Biochemist: The target is the copper chaperone PCu(A)C from Streptomyces, possibly just one domain of it: MGISDARIFLPYGDGRYTSVYFRIANSGDADDELTSVTSPEMEEAMLSTDRSNGQGAASMTMVGSATVPGGGTLAMSPYGLNVMVKTKTKTHWRPGDSVPFVLHFRHSGSRKSLAVVVRPGID

The starting minibinder is: MSLSPEEIEEIVDYVNSEIGMADETKERLRRTMSLMPPEKTLEYIKKFKEADDEKQFDVLIKFLKAFQ

This is the structural model for those sequences.
């Protein structure tokens, strides 16, 4: 498992909630599953998807795991699969700061990552 | 006196194999190593290799902030 392009949005104001996005490459032949994400700086972390269905409603839905295809890539985004997190304390991050995460896979074990803090953009 | 570009890339690749980094973070790591005496960089890498998982994050983040 290779983790790249990890980004976490700067929380609004004094808020403790934000989202983090990972790009996960599986160089193995077999599928694997991302089962959880943890961090020494987070009180909670939840795999979620922003579901824009044909009913005209958008909501964040918790998911139990996400498949990383063998030989393929799982790419998270603000408009799809992401990790919603609650920080342990009010943050003092600035854009460019690094935030530690551990990704837990069903078959590959754990992988460490640094997410870079970015501002939420219009894109 | 600084590390060669080849030595820097070997270190970046090694660190990235332990802790996945975005391109921006890799570039900050390259810049930090290029501005530091080689013996200081090697001392930090030794600390990184010897650290347990929790300490590895702290060692790397502190190193990335050396020249804020």
């Amino acid at each position: 498992m290779g983790i790249s392009d990890a980004r976490i949005f700067l929380p609004y104001g004094d808020g403790r909630y934000t989202s983090v996005y990972f790009r996960i490459a599986n160089s193995g032949d077999a599928d694997d599953e991302l089962t959880s994400v943890t961090s020494p700086e987070m009180e909670e972390a939840m795999l979620s998807t922003d579901r824009s269905n044909g009913q005209g409603a958008a909501s964040m839905t918790m998911v139990g795991s996400a498949t990383v295809p063998g030989g393929g890539t799982l790419a998270m985004s603000p408009y799809g699969l992401n990790v919603m997190v609650k920080t342990k304390t009010k943050t003092h991050w600035r854009p460019g700061d690094s935030v530690p995460f551990v990704l837990h896979f069903r078959h590959s074990g754990s992988r460490k990552s640094l997410a870079v803090v970015v501002r939420p953009g219009i894109d | 006196m600084s590390l060669s570009p080849e030595e820097i890339e070997e270190i970046v690749d090694y660190v990235n194999s332990e802790i996945g980094m975005a391109d921006e973070t890799k570039e900050r790591l390259r810049r930090t190593m290029s501005l530091m005496p080689p013996e200081k960089t090697l001392e930090y890498i030794k600390k990184f290799k010897e650290a347990d998982d929790e300490k590895q994050f702290d060692v790397l983040i502190k190193f990335l902030k050396a020249f804020q």

All structures and changes in binding here are computed predictions, with nothing measured in the lab.

Is the F57V design predicted to bind less well than the starting one?

Structural biologist: Yes, less well. Phe57, on the binder's fourth helix, lies against the target's Pro100, Val102, Lys112 and Leu114. Valine reaches only Pro100, so it probably leaves much of that greasy patch uncovered. The starting sequence remains the working design.

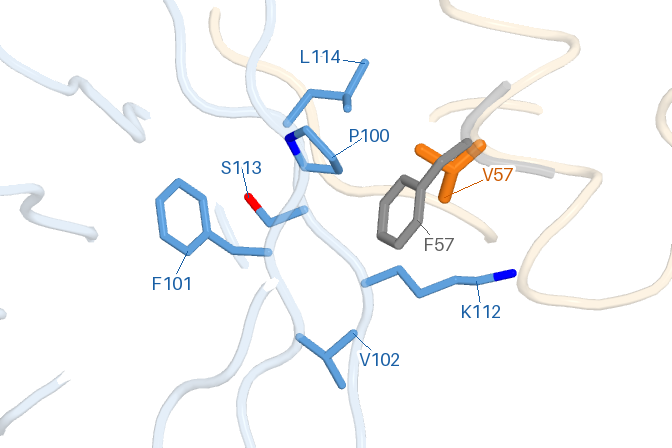
F57V near the target's Pro100, Val102, Lys112 and Leu114, with the old side chain gray, the new one orange and target residues blue. Only one of the repeated predictions is pictured each time, with dashes for its possible hydrogen bonds; only those that persist from model to model count as bonds in the text.

Biochemist: Is predicted binding lost with I61S?

Structural biologist: Yes, it declines sharply. One helical turn further on, the binder's Ile61 rests on the target's Pro100 and Leu114. Serine holds on to neither, and is presumably too small and polar for that surface. Isoleucine stays.

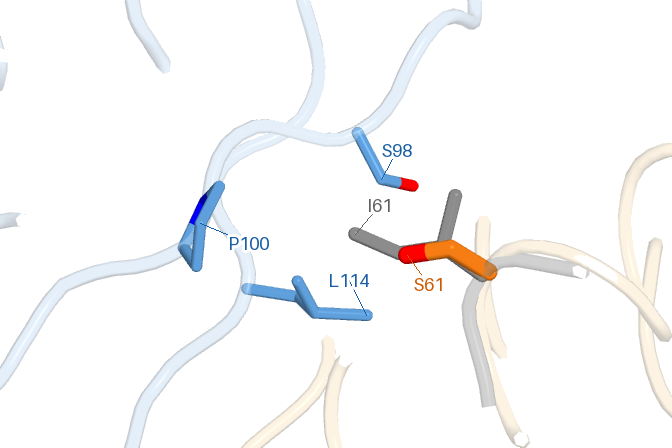
I61S with the target's Ser98, Pro100 and Leu114.

Biochemist: Where does G20S land relative to the working design?

Structural biologist: Above it, in the prediction. Gly20, in the loop after the binder's first helix, forms backbone-to-backbone hydrogen bonds with the target's Lys112 and Leu114. Serine keeps those, touches the target's Ile3 and Ser113, and hydrogen-bonds to its Arg111. A small polar side chain seems to add grip without disturbing the pairing. G20S joins the working design.

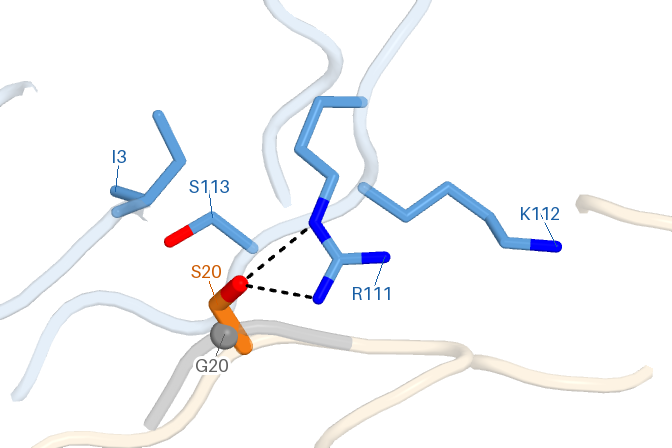
G20S with the target's Ile3, Arg111, Lys112 and Ser113.

Biochemist: Would E18D+A22Y+L60I be expected to bind less well?

Structural biologist: Yes, far less well. On the binder's first helix, Asp18 makes a salt bridge to the target's Lys112, which Glu18 only grazes. In the loop, Tyr22 leans on the target's Asp5 and Val116, while Ile60 on the fourth helix keeps leucine's contact with target Leu114. These contacts don't explain the drop, and no single swap can be blamed. All three are dropped.

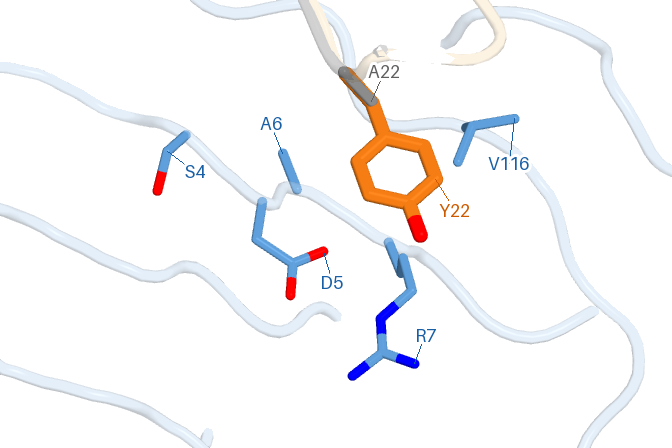
A22Y with the target's Asp5, Ala6, Arg7 and Val116.

Biochemist: Does I19Q cost any predicted binding?

Structural biologist: Yes, a great deal. The binder's loop residue Ile19 lies along the target strand at Lys112, Ser113 and Leu114. With glutamine, the binder cannot be placed reliably at all. My inference is that a polar amide is a poor substitute for this hydrophobic anchor, so Ile19 stays.

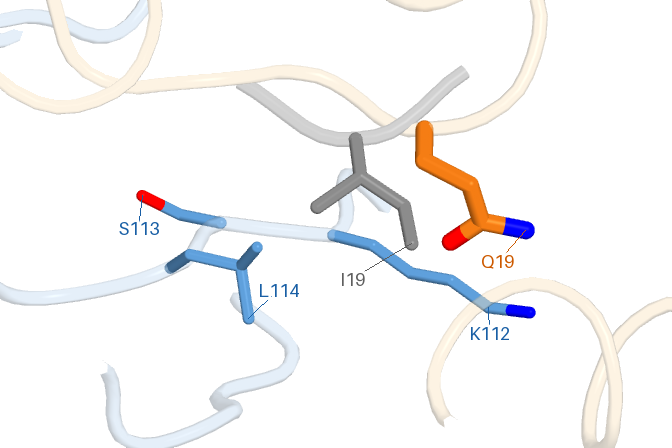
I19Q with the target's Lys112, Ser113 and Leu114.

Biochemist: Where does the prediction put A22P?

Structural biologist: Above the working design. The binder's Ala22 only brushes the target, whereas proline settles against its Leu114, Ala115 and Val116. The binder's Ser20 also gains a backbone hydrogen bond to target Ser113. The ring offers a compact nonpolar surface and may stiffen the loop in a useful shape. A22P is carried forward alongside G20S.

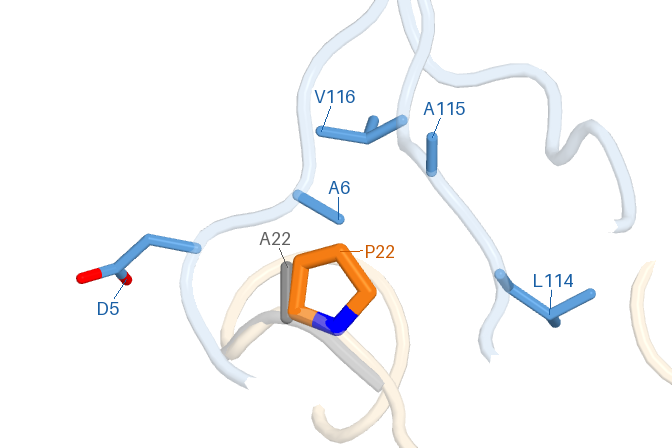
A22P with the target's Leu114, Ala115 and Val116.

Biochemist: Would K40E weaken predicted binding?

Structural biologist: No, it would bind about as well. Position 40 is on the binder's third helix, and neither lysine nor glutamate engages the target, which may be why reversing the charge matters little. The working design keeps lysine.

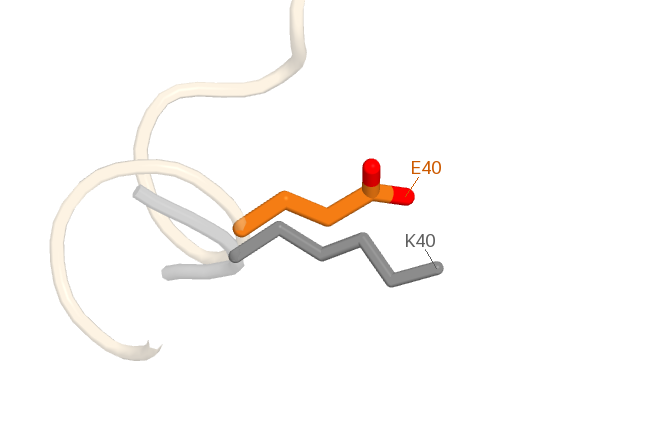
K40E, with no target residue near enough to draw.

Biochemist: Is binding lost in the model with N16D+S20G+P22A?

Structural biologist: Yes, it falls steeply. On the binder's first helix, Asn16 has a backbone hydrogen bond with the target's Arg111 that Asp16 lacks. Gly20 retains only the backbone pairing, and Ala22 trades the target's Leu114, Ala115 and Val116 for Asp5. Undoing both earlier gains probably accounts for much of this, though N16D's share is unknown. None is kept.

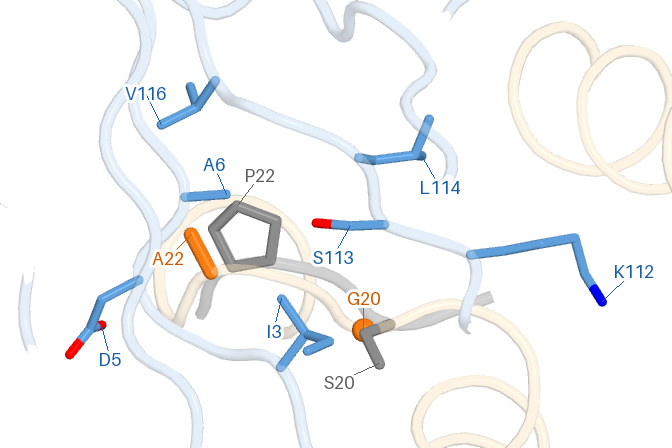
S20G+P22A with the target's Ile3, Asp5, Ser113, Leu114 and Val116.

Biochemist: Where is Y14E predicted to land?

Structural biologist: On par with the working design. Tyr14, on the binder's first helix, has no lasting contact with the target, and neither does glutamate. Binding seems indifferent to that ring, and the swap is not adopted.

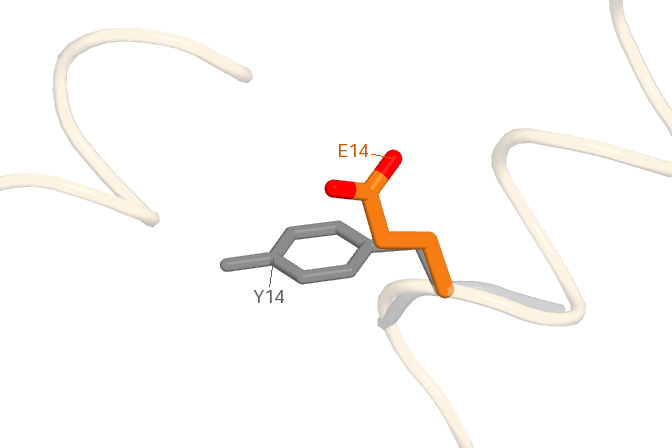
Y14E, with no target residue in range.

Biochemist: Would I11V be expected to bind less well?

Structural biologist: No, about as well. Both side chains sit on that same binder helix, clear of the target, and losing one carbon is apparently tolerated. The working design is unchanged.

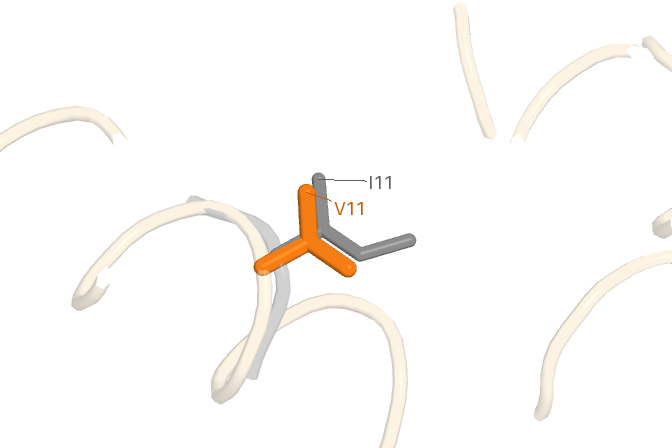
I11V, with no target residue close enough to show.

Biochemist: Is predicted binding lost with P22L+R28P+F57L?

Structural biologist: Yes, heavily. The binder's Leu22 keeps target Val116 but shifts from Leu114 and Ala115 to Asp5 and Arg7. Pro28 loses Arg28's hydrogen bond to the backbone of target Gly96, and could distort the binder's second helix. The binder's Leu57 holds the target's Pro100 and Lys112 but misses Val102 and Leu114. Any of these could contribute, and all are discarded.

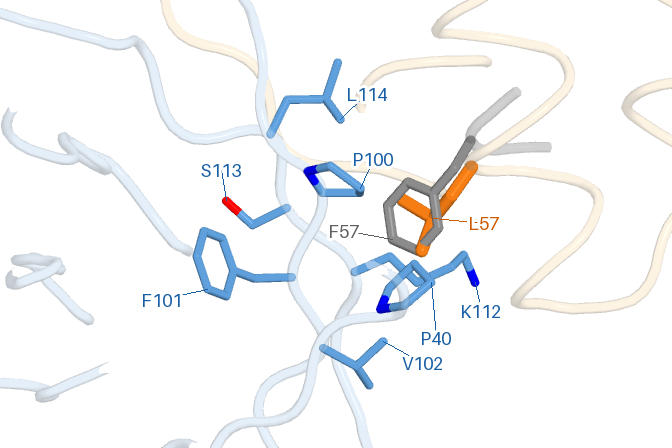
F57L with the target's Pro100, Val102, Lys112 and Leu114.

Biochemist: Where does E54K+L60P+L64R stand in the predictions?

Structural biologist: Far below the working design, with no trustworthy binding arrangement. All three sit on the binder's fourth helix. Beforehand, Glu54 is off the interface, Leu60 rests on the target's Leu114, and Leu64 skims its Ser98 and Leu114. Proline may break the helix, and arginine brings charge near a hydrophobic patch, but their effects can't be separated. None goes forward.

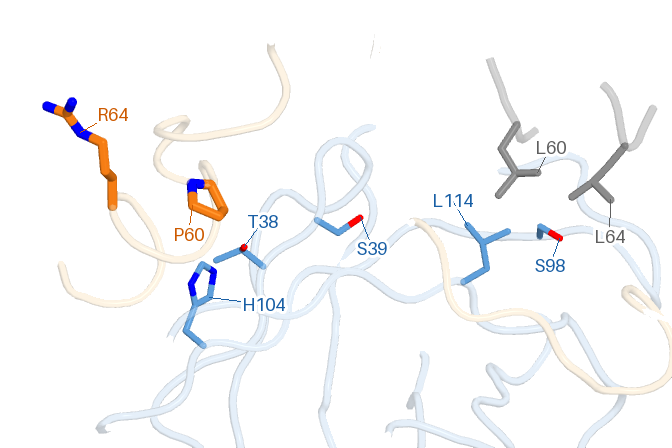
L60P+L64R laid onto the earlier design's pose, with the target's Ser98, His104 and Leu114.

Biochemist: Is P22K+D53L+L64I predicted to bind less well?

Structural biologist: Yes, much less well. The binder's Lys22 gains a salt bridge with target Asp5 and still touches Val116, but gives up Leu114 and Ala115. On the fourth helix, Leu53 touches target Lys112 without aspartate's salt bridge, and Ile64 just grazes target Leu114. The binder's Ile61 also slips off target Pro100. The new charge pair apparently doesn't offset the combined losses, so the working design stands.

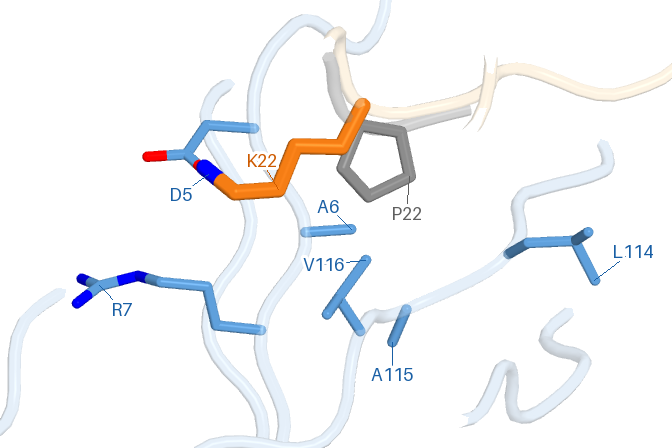
P22K with the target's Asp5, Leu114, Ala115 and Val116.

Biochemist: Is binding lost with I19F, going by the model?

Structural biologist: Yes, it drops a long way. Phenylalanine keeps isoleucine's target contacts and adds Pro100, but its neighbours suffer. The binder's Phe57 leaves target Val102, Asp53 no longer nestles against target Lys112, and Ser20 loses its backbone hydrogen bond to target Ser113. The ring probably crowds the site. With glutamine also faring badly, both size and nonpolar character seem to matter, and Ile19 stays.

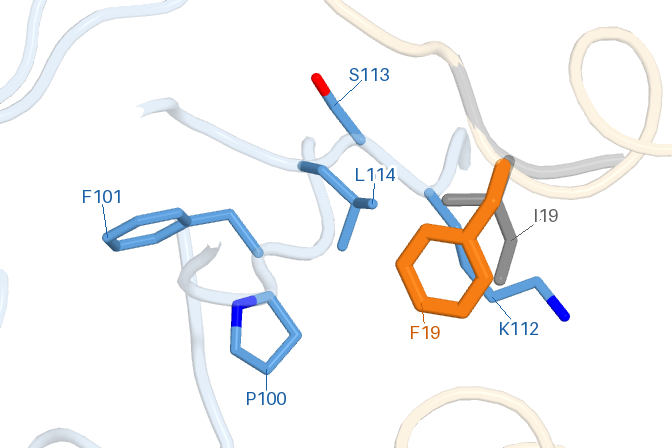
I19F with the target's Pro100, Lys112, Ser113 and Leu114.

Biochemist: Where does L60F land?

Structural biologist: Far below the working design, by prediction. Phenylalanine still meets the target's Leu114, and new contacts appear elsewhere, such as binder Phe57 with target Phe101. But the binder's Ile61 loses Leu114, and Ser20 again loses that hydrogen bond. The extra bulk may push the helix out of its snug fit. Leucine is retained.

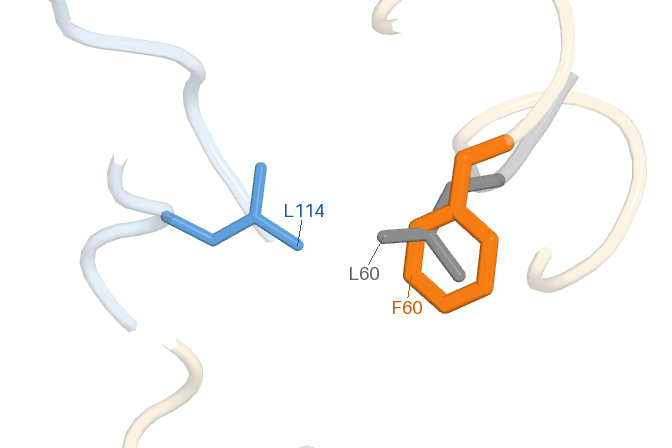
L60F with the target's Leu114.

Biochemist: Would P38A+K47Q+A51G be expected to bind less well?

Structural biologist: No, it would bind better. Positions 38 and 47 are on the binder's third helix and 51 is in the following loop. None engages the target before or after, so contacts don't explain the gain. An effect on the binder's own fold is possible, but no one swap can be credited. All three enter the working design.

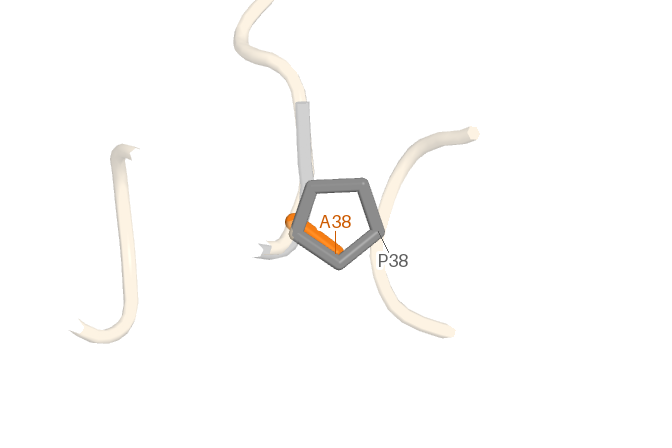
P38A, with no target residue near enough to draw.

Biochemist: Is predicted binding lost with L64I alone?

Structural biologist: No, it's preserved. Either side chain only skims the target's Ser98 and Leu114. The binder's terminal Gln68 lets go of the target's Arg94 and Asp97, at no evident cost. This suggests that the trouble in P22K+D53L+L64I came mainly from the other swaps. The working design keeps leucine.

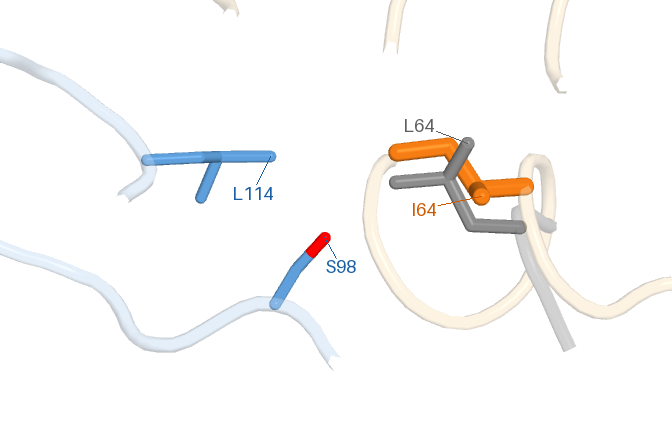
L64I with the target's Ser98 and Leu114.

Biochemist: Where does the prediction place D53T?

Structural biologist: On par. The binder's Asp53 both touches the target's Lys112 and forms a salt bridge with it, while threonine only touches it. That charge pair therefore looks dispensable, though with nothing gained, aspartate stays.

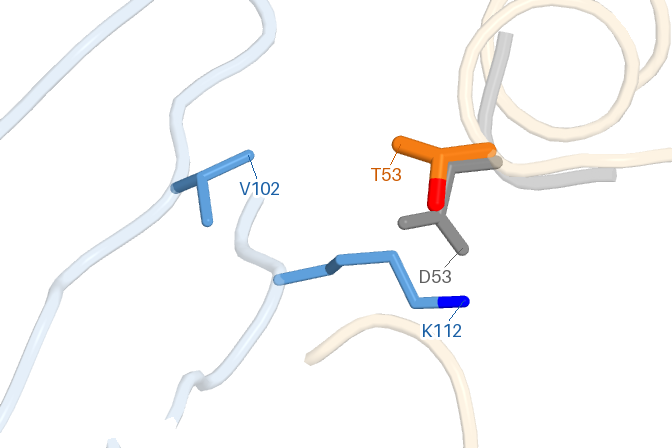
D53T with the target's Val102 and Lys112.

Biochemist: Which design is best overall?

Structural biologist: The one carrying G20S+A22P+P38A+K47Q+A51G. It is predicted to bind far better than the start, with a confidently modelled interface. Its sequence is: MSLSPEEIEEIVDYVNSEISMPDETKERLRRTMSLMPAEKTLEYIKQFKEGDDEKQFDVLIKFLKAFQ

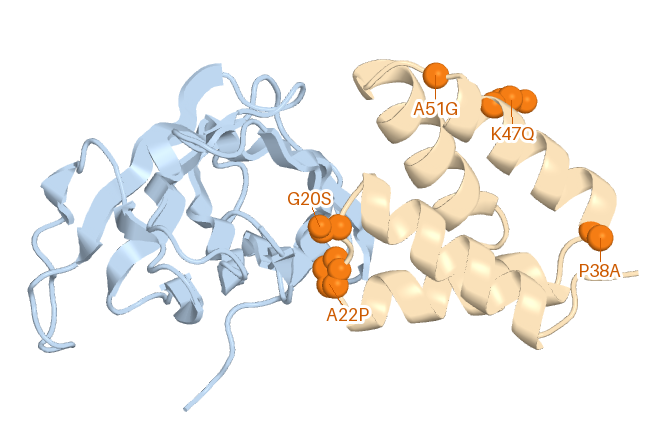
The final complex, with the target pale blue, the binder pale orange and side chains that differ from the start as orange spheres.

Biochemist: So what does this target want from a binder?

Structural biologist: The predictions favor a loop that pairs its backbone with the target's Lys112 and Leu114. In that binder loop, position 19 wants a medium-sized hydrophobic side chain like isoleucine, 20 a small polar serine that touches target Ile3 and Ser113, and 22 a proline against target Leu114, Ala115 and Val116.

They also favor a helix covering the target's Pro100, Val102 and Leu114, with the binder supplying a broad aromatic ring at 57, leucine at 60 and a branched hydrophobic side chain at 61. Around this core, the binder's Glu18, Asp53 and Gln56 offer polar partners to target Lys112, and Arg28 reaches target Gly96. Of these, only Asp53 is changed on its own, and its charge appears optional. Binder positions 11, 14, 40 and 64 tolerate the swaps tried singly, and changes away from the interface can help.

The predictions argue against shrinking binder residues 57 or 61, making 19 polar, or putting phenylalanine at 19 or 60. Designs with proline inside the second or fourth helix, or long side chains at 22, also fare poorly, though those swaps always come with others. Overall, the predictions favor a close fit around the target's Leu114 over extra bulk or added salt bridges.